Single substitutions in a minibinder against a nuclear transport factor 2 family protein

The target, a nuclear transport factor 2 family protein from Sphingopyxis sp. MSC1_008, has this sequence, which may be one domain of the protein: MISPARAPARADPNPCGANMSLSSSSTQEEINAHYRAALTAYTDAFTARDPEAILKLFAPGASLEDPVGSGRFVNGIDALRPYFIRACGRDIKMRIDGHISCSKGDAACAPIRVDVDGSVIHAISVARFDQEGLIIRYEAYWGPGDLEGPDPSIGRPI

The starting binder has 84 residues: GELKKKLFEAFKAVAKSEIKEIRELEKPGPNEEVESEIRRMAAYYAKDLFNYGKYVAKKKEKLSPSDIIDLLKLAYYEAYKELA

Co-folded model of the target and the binder:
Amino acid sequence: MISPARAPARADPNPCGANMSLSSSSTQEEINAHYRAALTAYTDAFTARDPEAILKLFAPGASLEDPVGSGRFVNGIDALRPYFIRACGRDIKMRIDGHISCSKGDAACAPIRVDVDGSVIHAISVARFDQEGLIIRYEAYWGPGDLEGPDPSIGRPI
Amino acid sequence: GELKKKLFEAFKAVAKSEIKEIRELEKPGPNEEVESEIRRMAAYYAKDLFNYGKYVAKKKEKLSPSDIIDLLKLAYYEAYKELA
């Protein structure tokens, strides 16, 4: 086994207050585990209808597009907070619906099933992470062909 | 209580975001009244916020539907005043 201790130079010395974050010394295995945990926490927090738990997963300058192709971006924590609060007002359950794939870079993606107000959305979501392991970009890929039941966007702009 | 305060702040955060969004898409006329603007905004997002309030209220503290509506109205009014 090749020791990770042979990759020195970029370790952060005692980052105060950076709980549950990645560091420059994190292994690929640790990074992948973090990404998978983050995507699972995202769907769990939505199902618990806990907008602050969702928000904690995001970097302050993060952006979200859902669905991709709408051209409507939710940018930054000040916009993400009300977006997640509104979503948590829906009868919503969300779960990972397959394998979470992690890139060699900074991305993880997964099929996600969303049950919302009696309808079902089958999305592929892609999250990109910053160096601390917070989501900096979240993209949900789905369109009209991936929706079962009535369009749940009534009373909510897309 | 503490739950009421948290719910009010959540409602106000959404109300402020909604006000900014509507002002970006359609600027109020020079004579548009505060009440008109609040009513328009509340109709746009009110269902989702009311349901969120009911969900939160059922878990720990029993807020009546009337209490939730009052909090929502106050949050929109205060959000509007803060952004005026």

The site is a largely helical patch where the target's nonpolar Ala48, Pro51, Pro82, Ile85 and Cys88 lie among Arg49, Arg86 and Arg90. The binder meets it with its first two helices. Each mutant is compared with the incumbent, the best design up to that point. All structures and changes in binding are computed, and none has been checked by measurement.

With leucine in place of the binder's Ala10, the target is predicted to be bound less well than by the starting design. Ala10, on the first helix, rests against the target's Ile85. The mutant has no reliable modelled pose, so crowding by the larger side chain is only an inference.

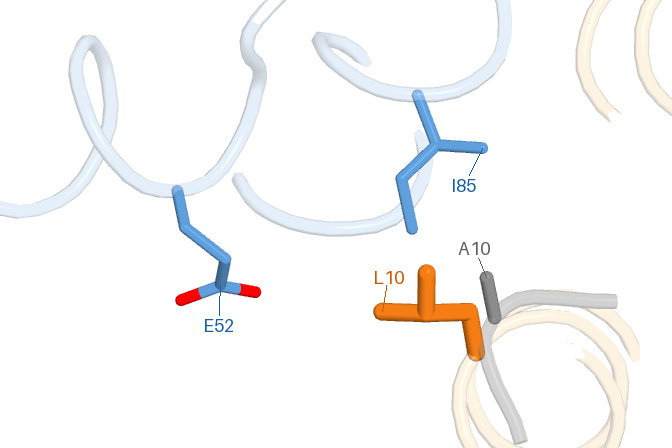
Leucine in place of Ala10 near the target's Glu52 and Ile85, with the old side chain gray, the new one orange and target residues blue. Dashes in these pictures mark polar contacts in a single prediction; some don't hold up in repeat predictions, and the text doesn't count them.

With phenylalanine in place of Ser17, the binder is expected to bind about as well as before. This first-helix position keeps its contact with the target's Pro82, and the ring also reaches Ala79. Elsewhere, the binder's Tyr45 and Asn51 pick up the target's Ile158 and Gly89, respectively, while Ala10 leaves Ile85. Gains and losses may cancel, and serine stays.

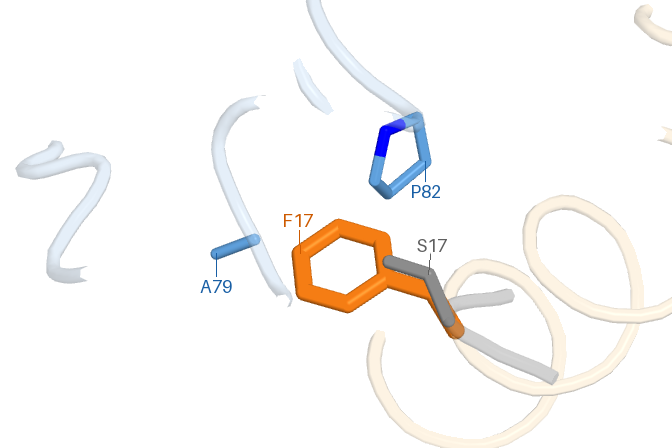
Phenylalanine in place of Ser17, with the target's Ala79 and Pro82.

The next mutant has glutamate in place of Val14. It is predicted to hurt binding severely. Valine projects from the first helix into the middle of the site, against the target's Pro82, Ile85 and Arg86. No dependable pose emerges for the mutant. Burying a carboxylate against nonpolar surface probably costs more than the nearby arginine can repay.

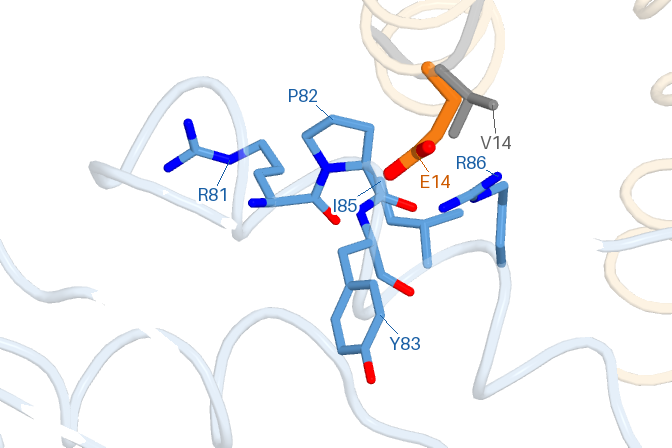
Glutamate in place of Val14, overlaid on the earlier design's pose, with the target's Arg81, Pro82, Tyr83, Ile85 and Arg86.

With histidine in place of Tyr52, predicted affinity is greatly reduced. The tyrosine, on the second helix, lies across the target's Pro51, Ile85 and Cys88, whereas the mutant cannot be placed with confidence. Histidine's smaller, more polar ring is presumably a poor cover for this hydrophobic patch.

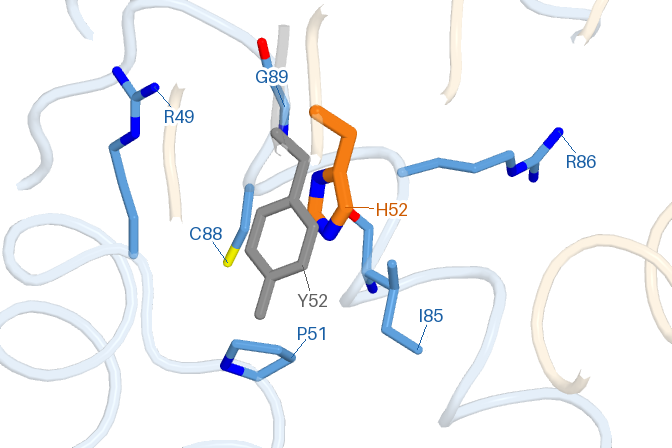
Histidine in place of Tyr52, overlaid on the earlier design's pose, with target residues including Pro51, Ile85 and Cys88.

Introducing valine in place of Met41 is predicted to raise binding. Neither side chain at this second-helix position touches the target consistently, so the contacts do not explain the gain. The Val41 mutant becomes the incumbent.

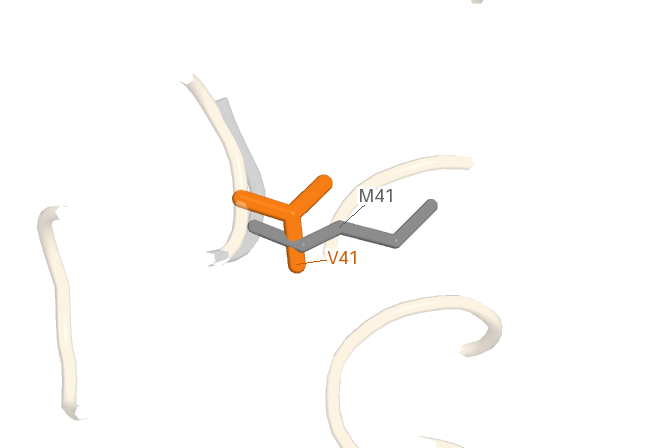
Valine in place of Met41, with no target residue close enough to be drawn.

Phenylalanine in place of Tyr55 produces tighter predicted binding. On the second helix, the tyrosine lies against the target's Ala48 and Arg49 and forms a hydrogen bond to the Ala48 backbone. Phenylalanine keeps the packing and gives up the bond, which suggests that the hydroxyl does not repay the cost of shedding its water. Phe55 joins Val41 in the incumbent.

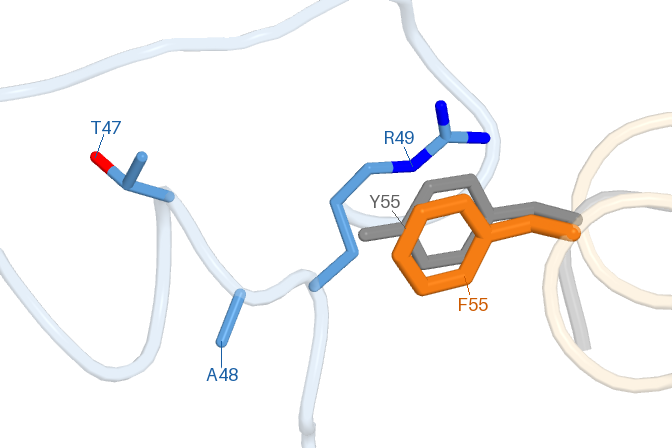
Phenylalanine in place of Tyr55, with the target's Thr47, Ala48 and Arg49.

With phenylalanine in place of Tyr44, the target is expected to be bound less well than by the incumbent. In the incumbent, this second-helix tyrosine contacts Ile158, the last residue of the target sequence. Phenylalanine loses that contact and only grazes Gly155 and Arg156. The position may need a polar group to sit well against the target's tail.

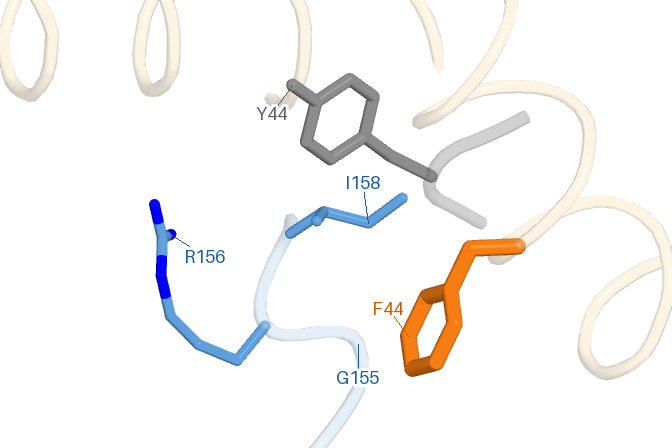
Phenylalanine in place of Tyr44, with the target's Gly155, Arg156 and Ile158.

With asparagine in place of Tyr44, the binder is modelled as binding better. The small amide keeps the contact with the target's Ile158. One turn along the helix, the binder's Asp48, which began paired with Arg90, now lies against the target's Arg86 and forms a salt bridge with it. A compact polar residue may leave room for that pairing. Asn44 is carried forward with Val41 and Phe55.

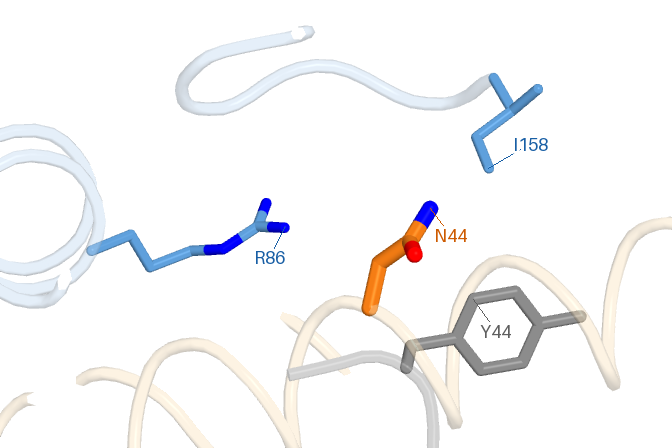
Asparagine in place of Tyr44, with the target's Arg86 and Ile158.

Another mutant carries proline in place of Lys62. It is predicted to hurt binding badly. The position lies in a binder loop and has no lasting contact with the target before or after. Proline restricts the backbone and could distort the loop, but the interface itself offers no explanation.

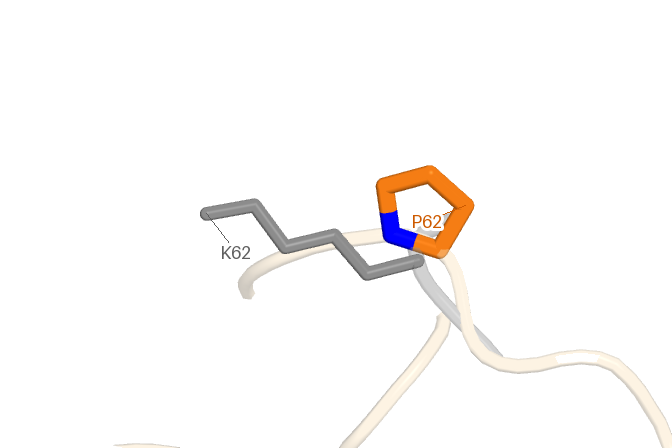
Proline in place of Lys62, with no target residue close enough to be drawn.

With leucine in place of Ala13, computed affinity falls sharply. In the incumbent, this first-helix alanine sits against the target's Arg81, and the mutant yields no trustworthy pose. The space between helix and arginine may be too shallow for a larger side chain.

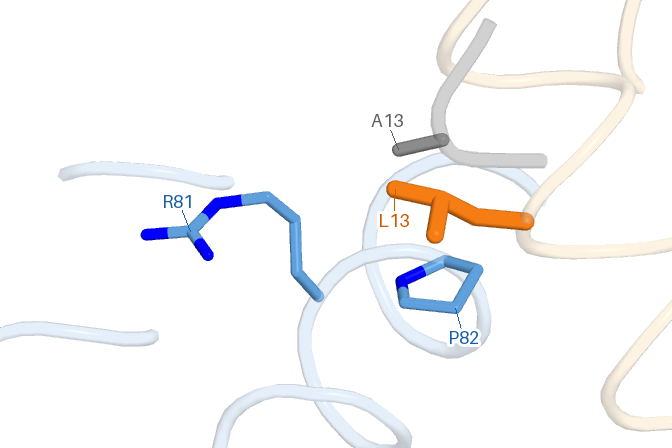
Leucine in place of Ala13, with the target's Arg81 and Pro82.

Introducing glycine in place of Asn51 is expected to lower binding greatly. Asparagine extends from the second helix to the target's Gly89, while glycine merely brushes Gly89 and Arg49. Removing the side chain takes away contact surface, and glycine's flexibility may also loosen the helix just before Tyr52.

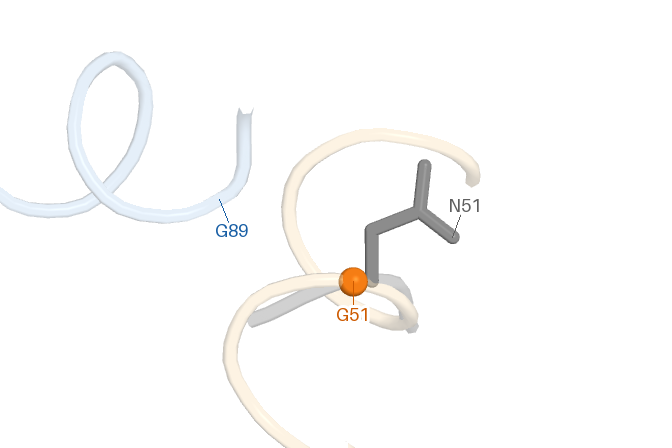
Glycine in place of Asn51, with the target's Gly89.

Isoleucine in place of Ala10 produces much weaker predicted binding. It still contacts the target's Ile85, but Arg86 loses both its packing with the binder's Val14 and its salt bridge with Asp48, pairing instead with the binder's Glu18. The added bulk appears to shift the interface, and the new salt bridge does not compensate.

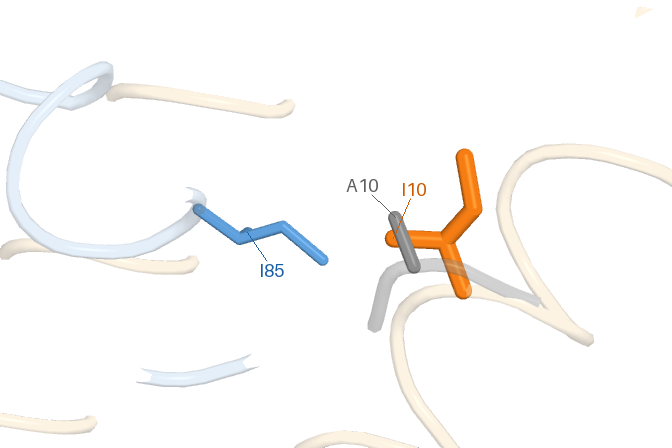
Isoleucine in place of Ala10, with the target's Ile85.

With leucine in place of Phe55, the target is predicted to be bound far less well. Phenylalanine spans the target's Ala48 and Arg49, whereas leucine retains only Arg49. Hydrophobicity alone seems insufficient here, and the reach and flat face of the ring probably matter.

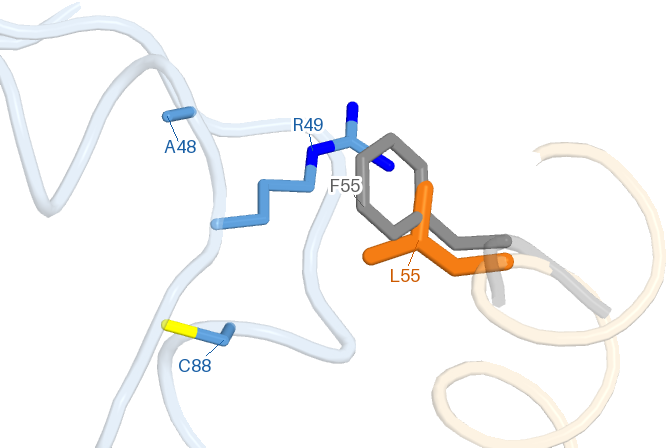
Leucine in place of Phe55, with the target's Ala48, Arg49 and Cys88.

With glutamate in place of Ala13, the binder is expected to bind worse. Alanine's close contact with the target's Arg81 gives way to glancing contacts with Arg81 and Pro82, and no salt bridge appears despite the opposite charges. The predicted loss is smaller than with leucine, but both results suggest a position suited to a short side chain.

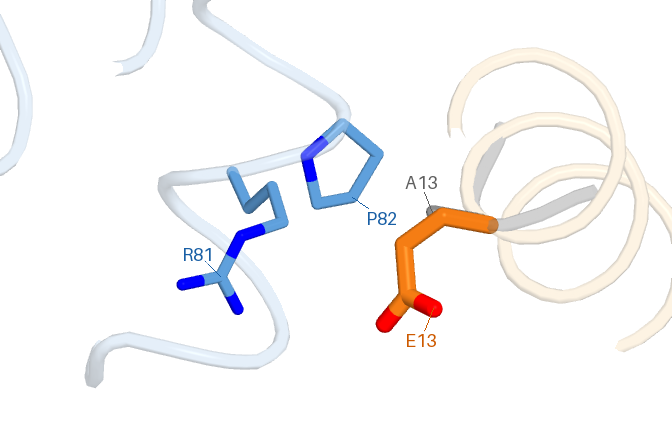
Glutamate in place of Ala13, with the target's Arg81 and Pro82.

The next mutant has glutamate in place of Asp48. It is predicted to hurt binding substantially. The longer side chain keeps its charge but moves its packing and salt bridge from the target's Arg86 to Arg90, while the binder's Tyr45 gains contact with the target's Arg156. In this incumbent, the choice of arginine partner appears to matter, and aspartate has the length that suits Arg86.

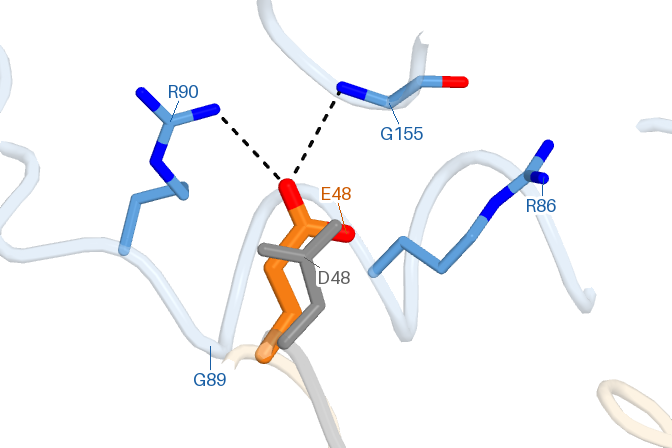
Glutamate in place of Asp48, with the target's Arg86, Gly89, Arg90 and Gly155.

With leucine in place of Ala10, now in the incumbent carrying Val41, Asn44 and Phe55, predicted affinity is reduced. This time a pose is obtained, with leucine against the target's Ile85. As with isoleucine, Arg86 loses its packing with the binder's Val14 and its salt bridge with Asp48, here pairing with the binder's Glu18 and Glu21. The repeated rearrangement supports the inference that bulk at position 10 disturbs the fit around Arg86.

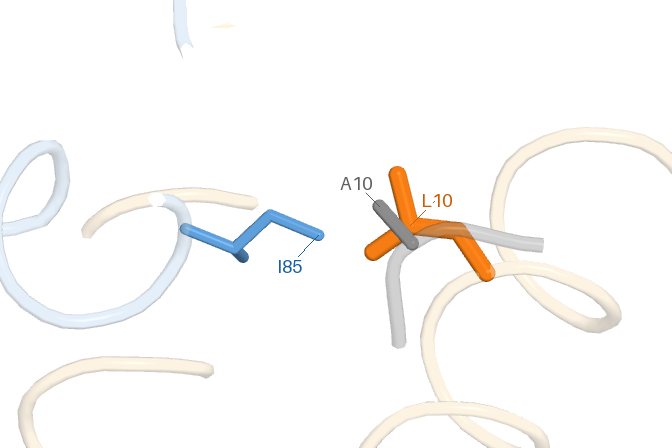
Leucine in place of Ala10, with the target's Ile85.

Introducing tyrosine in place of Phe55 is predicted to lower binding greatly. This return to the starting residue restores the hydrogen bond to the backbone of the target's Ala48 and keeps the packing against Ala48 and Arg49. The direction agrees with the earlier comparison of these two residues, although the contacts do not account for the size of the loss.

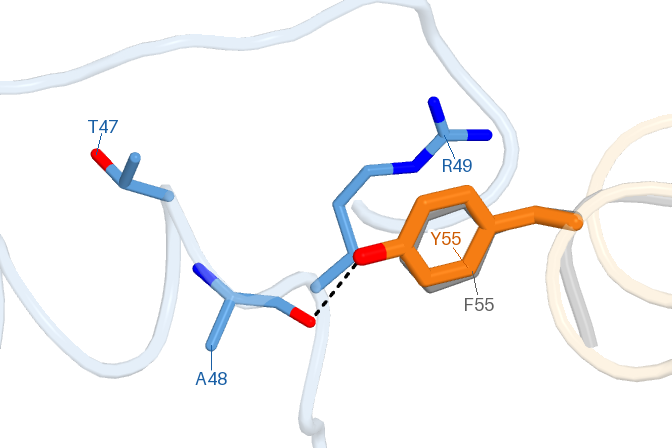
Tyrosine in place of Phe55, with the target's Thr47, Ala48 and Arg49.

Tyrosine in place of Asp48 produces far weaker computed binding. The ring lies against the target's Gly89 and Arg90, and the position loses its packing and salt bridge with Arg86. Glutamate and tyrosine differ in charge but both abandon Arg86, which points to that pairing as the likely contribution of aspartate.

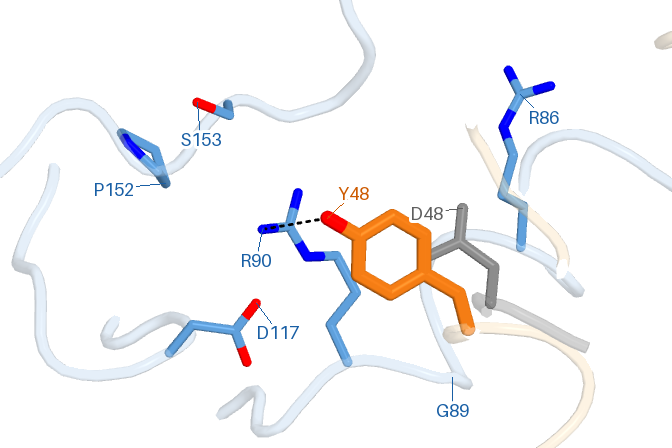
Tyrosine in place of Asp48, with target residues including Arg86, Gly89 and Arg90.

The best design overall carries valine in place of Met41, asparagine in place of Tyr44 and phenylalanine in place of Tyr55. It is predicted to bind far better than the starting design, and its interface is modelled with confidence. Its sequence is: GELKKKLFEAFKAVAKSEIKEIRELEKPGPNEEVESEIRRVAANYAKDLFNYGKFVAKKKEKLSPSDIIDLLKLAYYEAYKELA

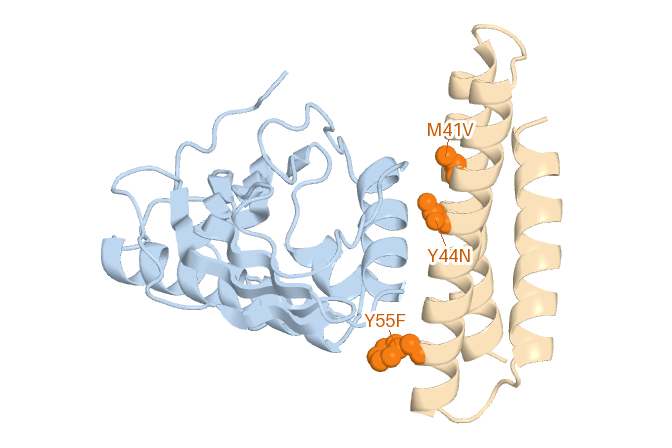
The final complex, with the target pale blue, the binder pale orange and the side chains that differ from the start as orange spheres.

For this target, the predictions favor a hydrophobic center, with the binder's Val14 against the target's Pro82, Ile85 and Arg86, and Tyr52 across Pro51, Ile85 and Cys88. Beside it, they favor alanine at binder positions 10 and 13, facing Ile85 and Arg81, while position 17 accepts either serine or phenylalanine. Along the second helix, they favor a compact polar Asn44 against the target's Ile158, a short acidic Asp48 paired with Arg86, Asn51 against Gly89, and an aromatic ring without a hydroxyl at position 55, covering Ala48 and Arg49. The binder's Tyr45 also contacts Arg86 but is untested, and Val41 is preferred for reasons the interface does not show.

The predictions argue against bulk at positions 10 and 13, charge at 14, a smaller polar ring at 52, phenylalanine at 44, leucine or tyrosine at 55, glycine at 51 and proline at 62. They also argue against substitutions that separate the binder's Asp48 or its replacement from the target's Arg86, even when another salt bridge forms instead.